# Substitutions at the interface of a minibinder with PH1010

The target was the UPF0201 protein PH1010 from Pyrococcus horikoshii, represented by this sequence: MMTMFEEVEVEAYVYPTEDIRKVKKAMLNLIPGLQFEAFDKGEYVILVGRTKDKRALQRLYELFRGQQILDTARMMLEEGYFGEEIIIKVHKQVAYVGKVNFNEDSPLGPITITIRTKEPQKLMKWLAPRTKDGVPIE

The starting design was a minibinder of 64 residues: MSEEKVKAQKEIVRLDKEYFKAKSKEEKKEIVKKIKEIEKKYPELGNHPPDPEYVEIYEEVMNE

Backbone model:
Amino acid sequence: MMTMFEEVEVEAYVYPTEDIRKVKKAMLNLIPGLQFEAFDKGEYVILVGRTKDKRALQRLYELFRGQQILDTARMMLEEGYFGEEIIIKVHKQVAYVGKVNFNEDSPLGPITITIRTKEPQKLMKWLAPRTKDGVPIE
Amino acid sequence: MSEEKVKAQKEIVRLDKEYFKAKSKEEKKEIVKKIKEIEKKYPELGNHPPDPEYVEIYEEVMNE
Repeated sequence: MMTMFEEVEVEAYVYPTEDIRKVKKAMLNLIPGLQFEAFDKGEYVILVGRTKDKRALQRLYELFRGQQILDTARMMLEEGYFGEEIIIKVHKQVAYVGKVNFNEDSPLGPITITIRTKEPQKLMKWLAPRTKDGVPIE
Repeated sequence: MSEEKVKAQKEIVRLDKEYFKAKSKEEKKEIVKKIKEIEKKYPELGNHPPDPEYVEIYEEVMNE
């Protein structure tokens, strides 16, 4: 069931205090294989990466388990689910060190991950199952 | 992480906060210049530290 989604899109704003190459690395640490476009808005750049690779969510799968944040990740996925999309936002600088943090209170803005899927419930159960006492129950 | 790197990382986070409070282009340019100077001394830092303690450092500065 590696085909539970159609596409993953990743977006971040890049400010003059930042290095676009480091922001790209942060995005790639979470979703590998992105094809990037950049849109210069003057005061910032909008950096957009996309991929249809079936393995695109494997890194997040590993991070949610390794960091023991399955319950929080599930809550964020459900909160961001609407229609055929699931949208979550993660801390940009934390992503650069290869980790996930859902605290997006940063003037530099978050990394926004949009997952387009026709099977959102299956995707969420696979990616971030609900747990009890730290053990997946679904 | 060494104490000097922790202090440098905290200063970069403070400068990012000041960037968005700045009211003039000249202030913003000066803040960017200060960040770049720190990054020259500690190339691994900036807004993208390699250290897993980054979240704690960031939250400490943001709550100051």

The site combined two target loops, Tyr15 to Glu18 and Ser106 to Leu108, with a largely helical surface around Lys22 and His91 to Val97. The binder's first two helices met the target loops through Asp16, Tyr19, Phe20, Val32 and Ile35. Its central loop placed His48 against target Lys22, Gln93 and Tyr96, and its third helix ran past target Val94 and His91 towards Pro107.

All structures and effects described here were computed rather than measured, each effect reflecting how a model rated the predicted interface. Every variant was built on and compared with the best design so far, termed the template.

## The central loop and neighbouring helices

The first variant, H48Y with E56K and E59F, was predicted to be neutral, and the starting design remained the template. Tyr48 kept the histidine's partners, added target Val23 and Lys92, and formed a hydrogen bond to target Glu18. Phe59 reached target His91 and Val94, whereas position 56 had no stable partner before or after. Binder Asp16, Tyr54 and Val55 each lost packing, which may have offset these gains.

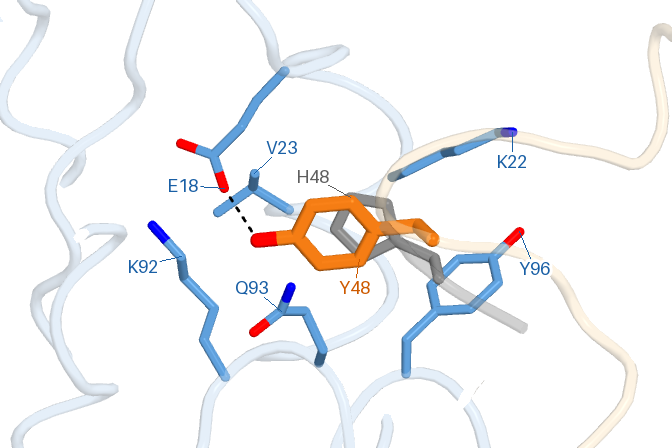
H48Y beside target Glu18, Lys22, Gln93 and Tyr96, with the old side chain in gray, the new one in orange and target residues in blue. Each close-up shows one of several predicted models, with close polar atoms joined by dashes; some don't hold up in repeat predictions, and the text doesn't count them.

With P50L alone, the modelled interaction became stronger, and this variant became the template. Proline had only grazed target Val97, whereas leucine rested against target Tyr96, and binder His48 now also reached target Val23. The benefit may have come from the added nonpolar contact, from releasing the backbone constraint of proline, or from both.

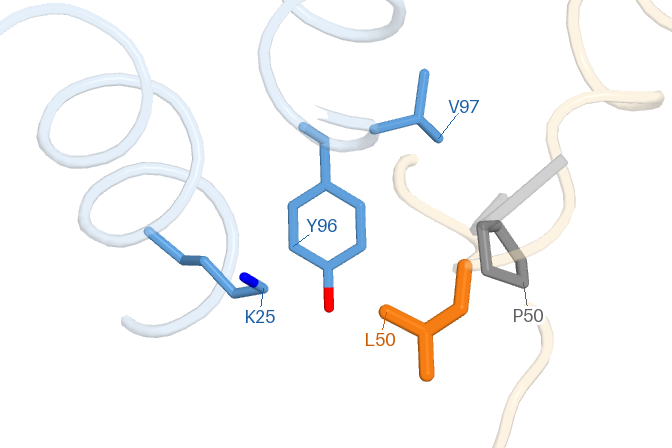
P50L with target Lys25, Tyr96 and Val97.

The combination of E44D, H48Y and P49A was predicted to be deleterious. In the new template, His48 already bonded to target Glu18 and touched the same residues as tyrosine, which added only a backbone hydrogen bond to target Lys22. Positions 44 and 49 remained peripheral. Binder Met62 lost target Pro107, but polar contacts appeared elsewhere, so the contacts offered no clear explanation.

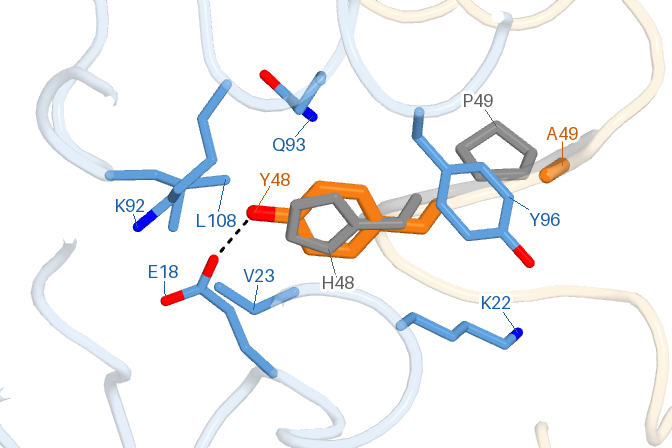
H48Y and P49A with target Glu18, Lys22, Gln93, Tyr96 and Leu108.

A variant carrying H48Y, P49A and E59F was probably less likely to bind, by the model, and was not retained. Phe59 met target His91 and Val94 where glutamate had lacked a partner, and Tyr48 preserved the histidine's contacts, so neither accounted for a decline. This variant shared P49A with the previous one, suggesting that Pro49 helped to shape the loop, although that substitution was never tested alone.

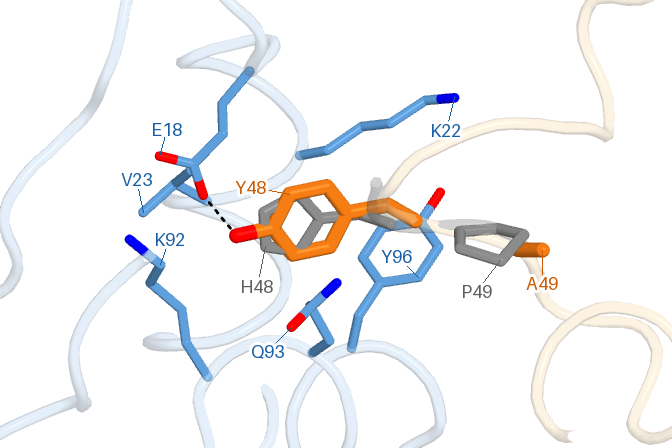
H48Y and P49A near target Glu18, Val23, Lys92 and Tyr96.

Q9Y, in the first helix, made the modelled interaction far weaker. Gln9 had made no lasting contact with the target, yet the model could no longer place the binder with confidence. No lost contact of Gln9 could explain this; the bulky ring may have disturbed the binder's own packing or its approach to the target.

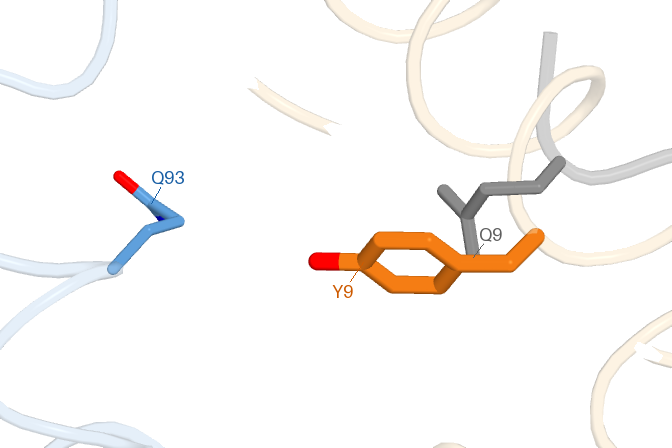
Q9Y shown with target Gln93.

Together, N47Y, L50W and M62I were predicted to be strongly deleterious. In the template, Asn47 bonded to the backbone of target Thr17 and touched target Leu108, while Leu50 and Met62 lay against target Tyr96 and Pro107, respectively. The variant had no reliable binding geometry. Two large aromatic residues may have crowded the loop, but their effects could not be separated from that of M62I.

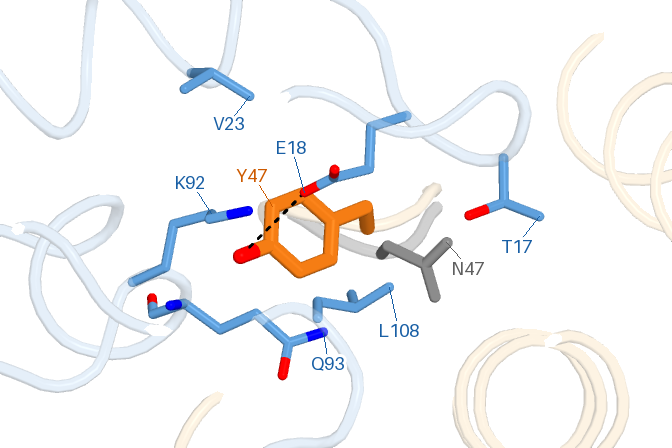
N47Y with target Thr17, Glu18, Gln93 and Leu108.

Y19F, F20S and L50G left the binder far less likely to bind, by the model, with its position uncertain. Tyr19 had covered target Pro16 and Thr17, Phe20 had bridged target Tyr15, Pro107 and Leu108, and Leu50 had touched target Tyr96. A small, polar serine could hardly replace a ring spanning both target loops, making F20S a plausible but unproven cause.

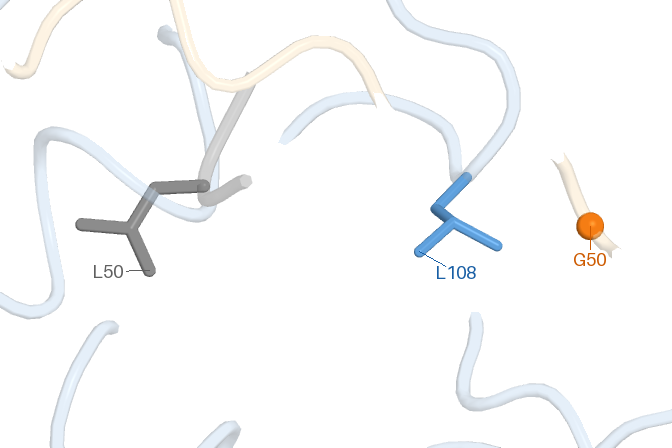
L50G and target Leu108, with the old binder superimposed on the new pose.

When D16Q, H48Y and E59F were combined, the modelled interaction became far stronger, and all three entered the template. Gln16 retained the hydrogen bond to target Thr17 and the contact with Leu108, and now also packed against Thr17. Tyr48 kept the histidine's partners, Phe59 met target His91, binder Leu50 reached target Val97, and binder Tyr58 bonded to target Gln93. Because H48Y and E59F had brought no gain in earlier combinations, the longer, uncharged side chain at position 16 was a likely contributor, though no variant isolated it.

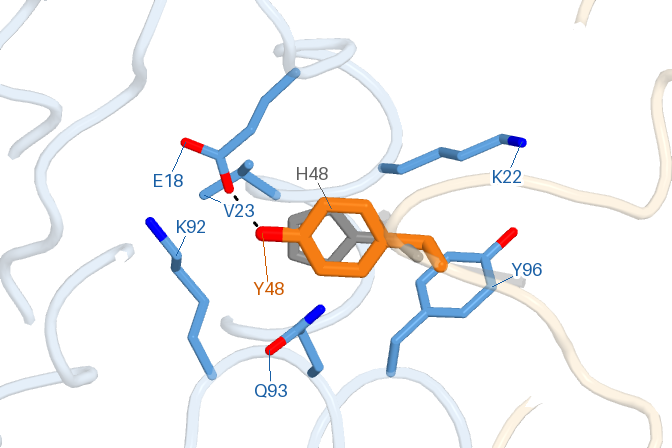
H48Y among target Glu18, Lys22, Val23, Lys92, Gln93 and Tyr96.

N47P, L50G and F59I were predicted to be slightly beneficial as a group and were carried forward. Pro47 kept a backbone hydrogen bond to target Gln93 but gave up the asparagine's contacts with target Thr17 and Leu108. Gly50 only brushed target Tyr96 and Val97, while Ile59 stayed against target His91. Binder Tyr58 lost its hydrogen bond to target Gln93 but reached Leu108, and binder Val55 gained packing against Gln93. Leucine was thus dispensable at position 50 in this setting, suggesting that loop shape mattered more than its side-chain contacts.

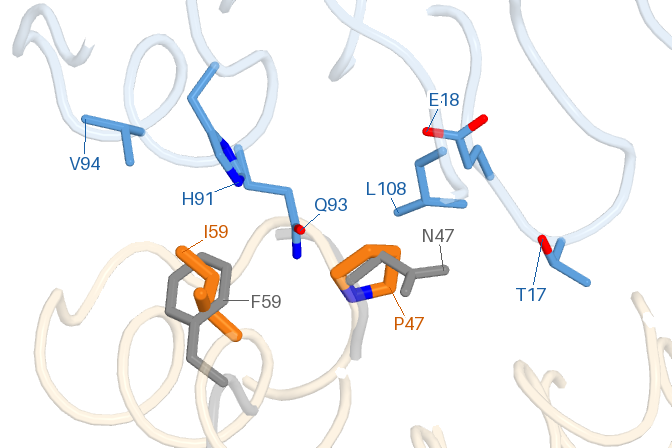
N47P and F59I with target Thr17, His91, Gln93 and Leu108.

Y48F left the modelled interaction essentially unchanged, and the template kept tyrosine. Phenylalanine lost the hydrogen bond to target Glu18 but preserved all the packing. This single substitution suggested that the hydroxyl added little, perhaps because its bond only repaid the cost of removing polar groups from water.

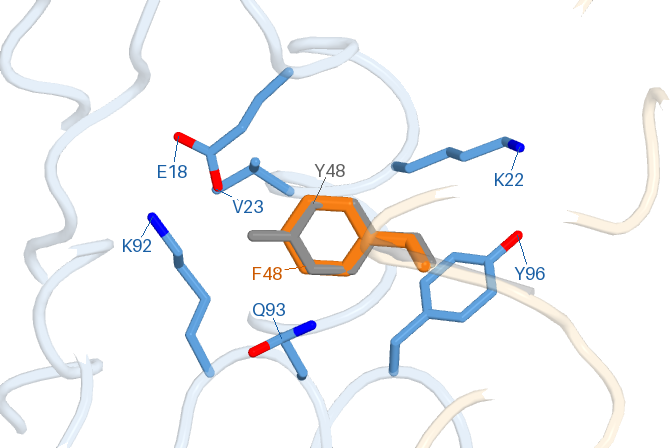
Y48F with target Glu18, Lys22, Gln93 and Tyr96.

## Contacts around target Pro16 and Pro107

The variant with Y19S, P43Y and I59Q was far less likely to bind, by the model, and yielded no dependable complex. Serine removed the ring that had covered target Pro16 and Thr17, and glutamine replaced a nonpolar partner of target His91. Tyrosine also added bulk where Pro43 had skimmed target Lys22. Lost packing was a reasonable explanation, but any of the three could have contributed.

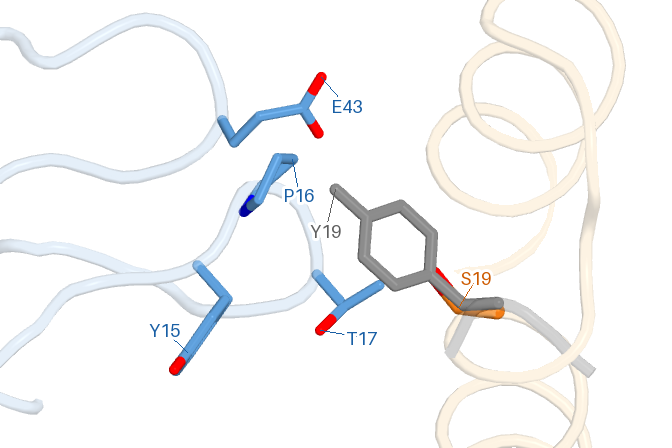
Y19S with target Tyr15, Pro16, Thr17 and Glu43.

On its own, Y19W was predicted to be neutral, so Tyr19 was retained. Tryptophan maintained the contacts with target Pro16 and Thr17 and extended to Tyr15. Aromatic faces commonly pack well against proline, and tyrosine apparently already supplied enough surface.

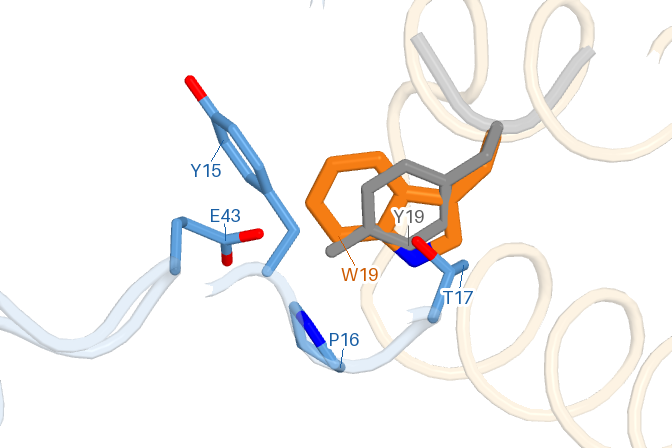
Y19W beside target Tyr15, Pro16, Thr17 and Glu43.

M62W made binding neither more nor less likely, by the model, and was not adopted. Both side chains rested on target Pro107. Around them, binder Tyr58 gained Pro107 as Phe20 lost it, and binder Pro47 gained target Leu108 as Tyr58 lost it. The larger residue seemed to redistribute the packing without improving it.

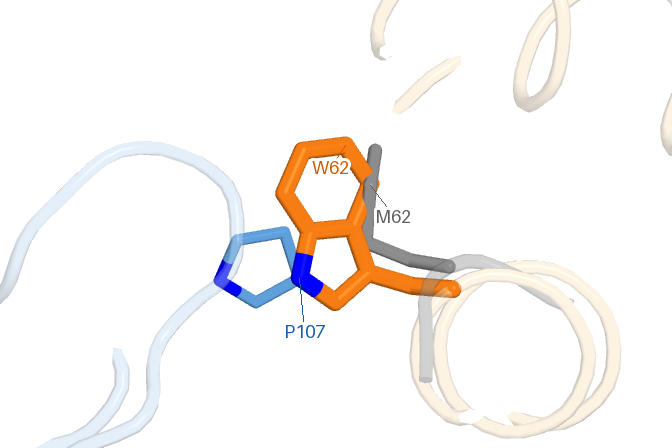
M62W with target Pro107.

F20E, Y48Q and G50I greatly weakened the modelled interaction, and the binder could not be positioned reliably. Glutamate put a charge where Phe20 had met the largely nonpolar target Tyr15, Pro107 and Leu108. Glutamine removed the ring lying between target Lys22 and Tyr96, and isoleucine added a branched side chain where glycine had scarcely touched the target. Losing two aromatic contacts probably mattered, although the individual effects were unresolved.

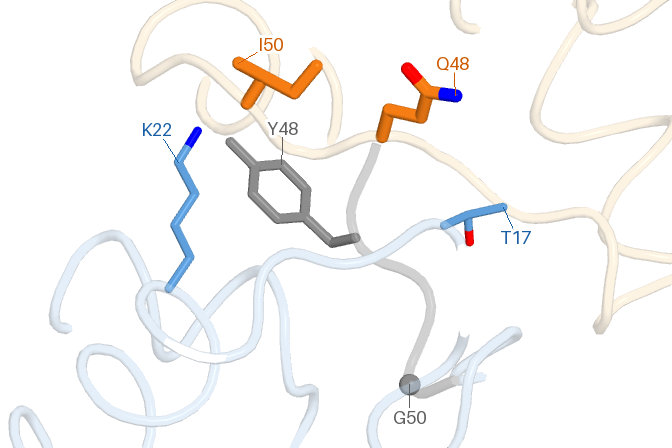
Y48Q and G50I with target Thr17 and Lys22, the old binder being overlaid on the new pose.

## The third helix and the surface around target Val97

With K36S and V55L, the modelled interaction grew slightly stronger, and both substitutions joined the template. Lys36 had been at the fringe of target Pro16 to Glu18, and serine made no persistent contact. Leu55 kept the valine's contact with target Gln93 and also reached Val97. The longer aliphatic side chain plausibly suited that nonpolar neighbour, though a contribution from K36S could not be excluded.

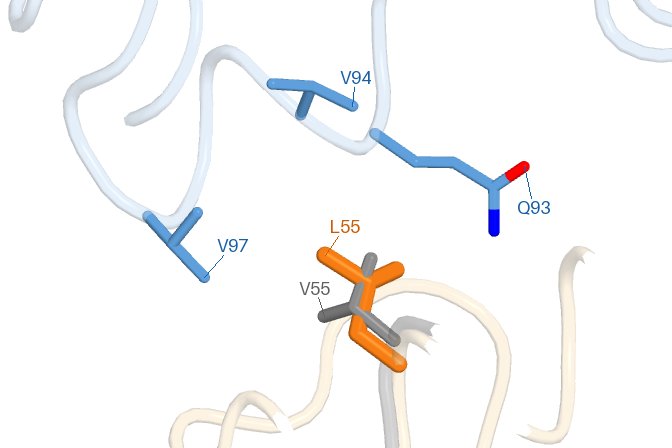
V55L with target Gln93, Val94 and Val97.

K28R, L55V and I59F were predicted to be strongly deleterious in combination. Arg28 preserved the lysine's salt bridge with target Glu43, and Phe59 touched target Val94 as well as His91. However, Val55 lost target Gln93 and hardly reached Val97, while binder Tyr58 lost target Leu108. A smaller residue at 55 paired with a larger one at 59 may have seated the third helix less well, despite new contacts elsewhere.

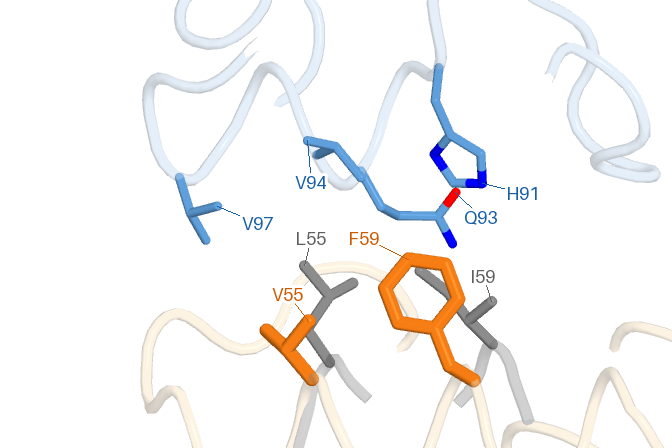
I59F and L55V with target His91, Gln93, Val94 and Val97.

For Q16E, P47N and L55V, the predicted effect was neutral, and the template was unchanged. Glu16 reproduced the glutamine's contacts with target Thr17 and Leu108, suggesting that a negative charge was tolerable there. Asn47 recovered its hydrogen bond to the backbone of target Thr17, while the salt bridge to target Glu43 was lost. Here Val55 lay against target Gln93, Val94 and Val97, so the fit of valine appeared to depend on its surroundings.

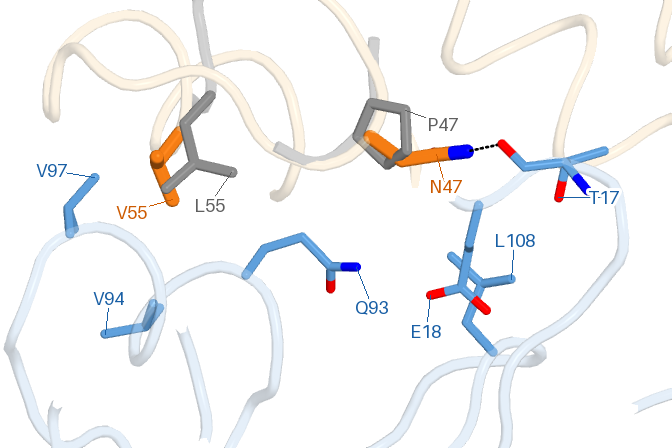
L55V and P47N with target Thr17, Gln93, Val94 and Val97.

S24T, Y48L and L55V made the design far less likely to bind, by the model. Position 24 had no stable target partner in either form. Leu48 kept most of the tyrosine's neighbours but lost target Glu18 entirely, and Val55 made only glancing contact with target Gln93 and Val97. Binder Lys28, Pro47 and Ile59 also lost their respective links to target Glu43, Gln93 and His91. Since Y48F had been neutral, loss of the flat ring was a likelier cause than loss of the hydrogen bond, although Y48L was not tested alone.

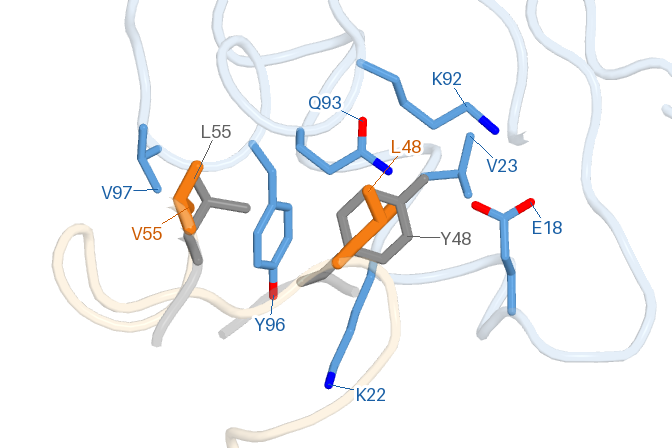
Y48L and L55V with target Glu18, Lys22, Gln93, Tyr96 and Val97.

## The interface as a whole

The best design was the template established by K36S and V55L, which was predicted to bind far more strongly than the starting design. Its net substitutions were D16Q, K36S, N47P, H48Y, P50G, V55L and E59I.

Its sequence was: MSEEKVKAQKEIVRLQKEYFKAKSKEEKKEIVKKISEIEKKYPELGPYPGDPEYLEIYIEVMNE

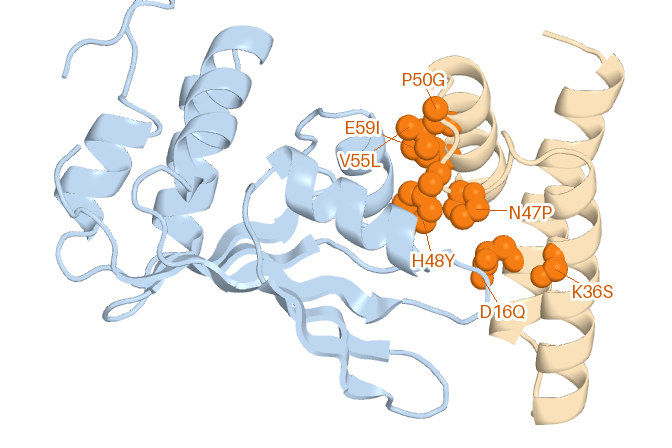
The final complex, with the target in pale blue, the binder in pale orange and side chains differing from the start as orange spheres.

The predictions favoured a binder with aromatic side chains at three places: tyrosine or tryptophan at 19 over target Pro16 and Thr17, phenylalanine at 20 across target Tyr15, Pro107 and Leu108, and tyrosine or phenylalanine at 48 among target Glu18, Lys22, Val23, Lys92, Gln93 and Tyr96. In the best-rated designs, glutamine or glutamate at 16 bonded to target Thr17. Along the third helix, the favoured combination placed Leu55 against target Gln93 and Val97, Tyr58 against Gln93 and Leu108, Ile59 against His91, and methionine or tryptophan at 62 against Pro107. In the central loop, it kept Pro49 and replaced Pro50.

The predictions disfavoured tyrosine at position 9 and, on the evidence of combined substitutions only, non-aromatic residues at 19, 20 or 48, large rings at both 47 and 50, and Val55 paired with Phe59 in the final template. Additional contacts often brought no predicted gain, so the model appeared to reward a binder that sat well on both target loops and the helical surface at once.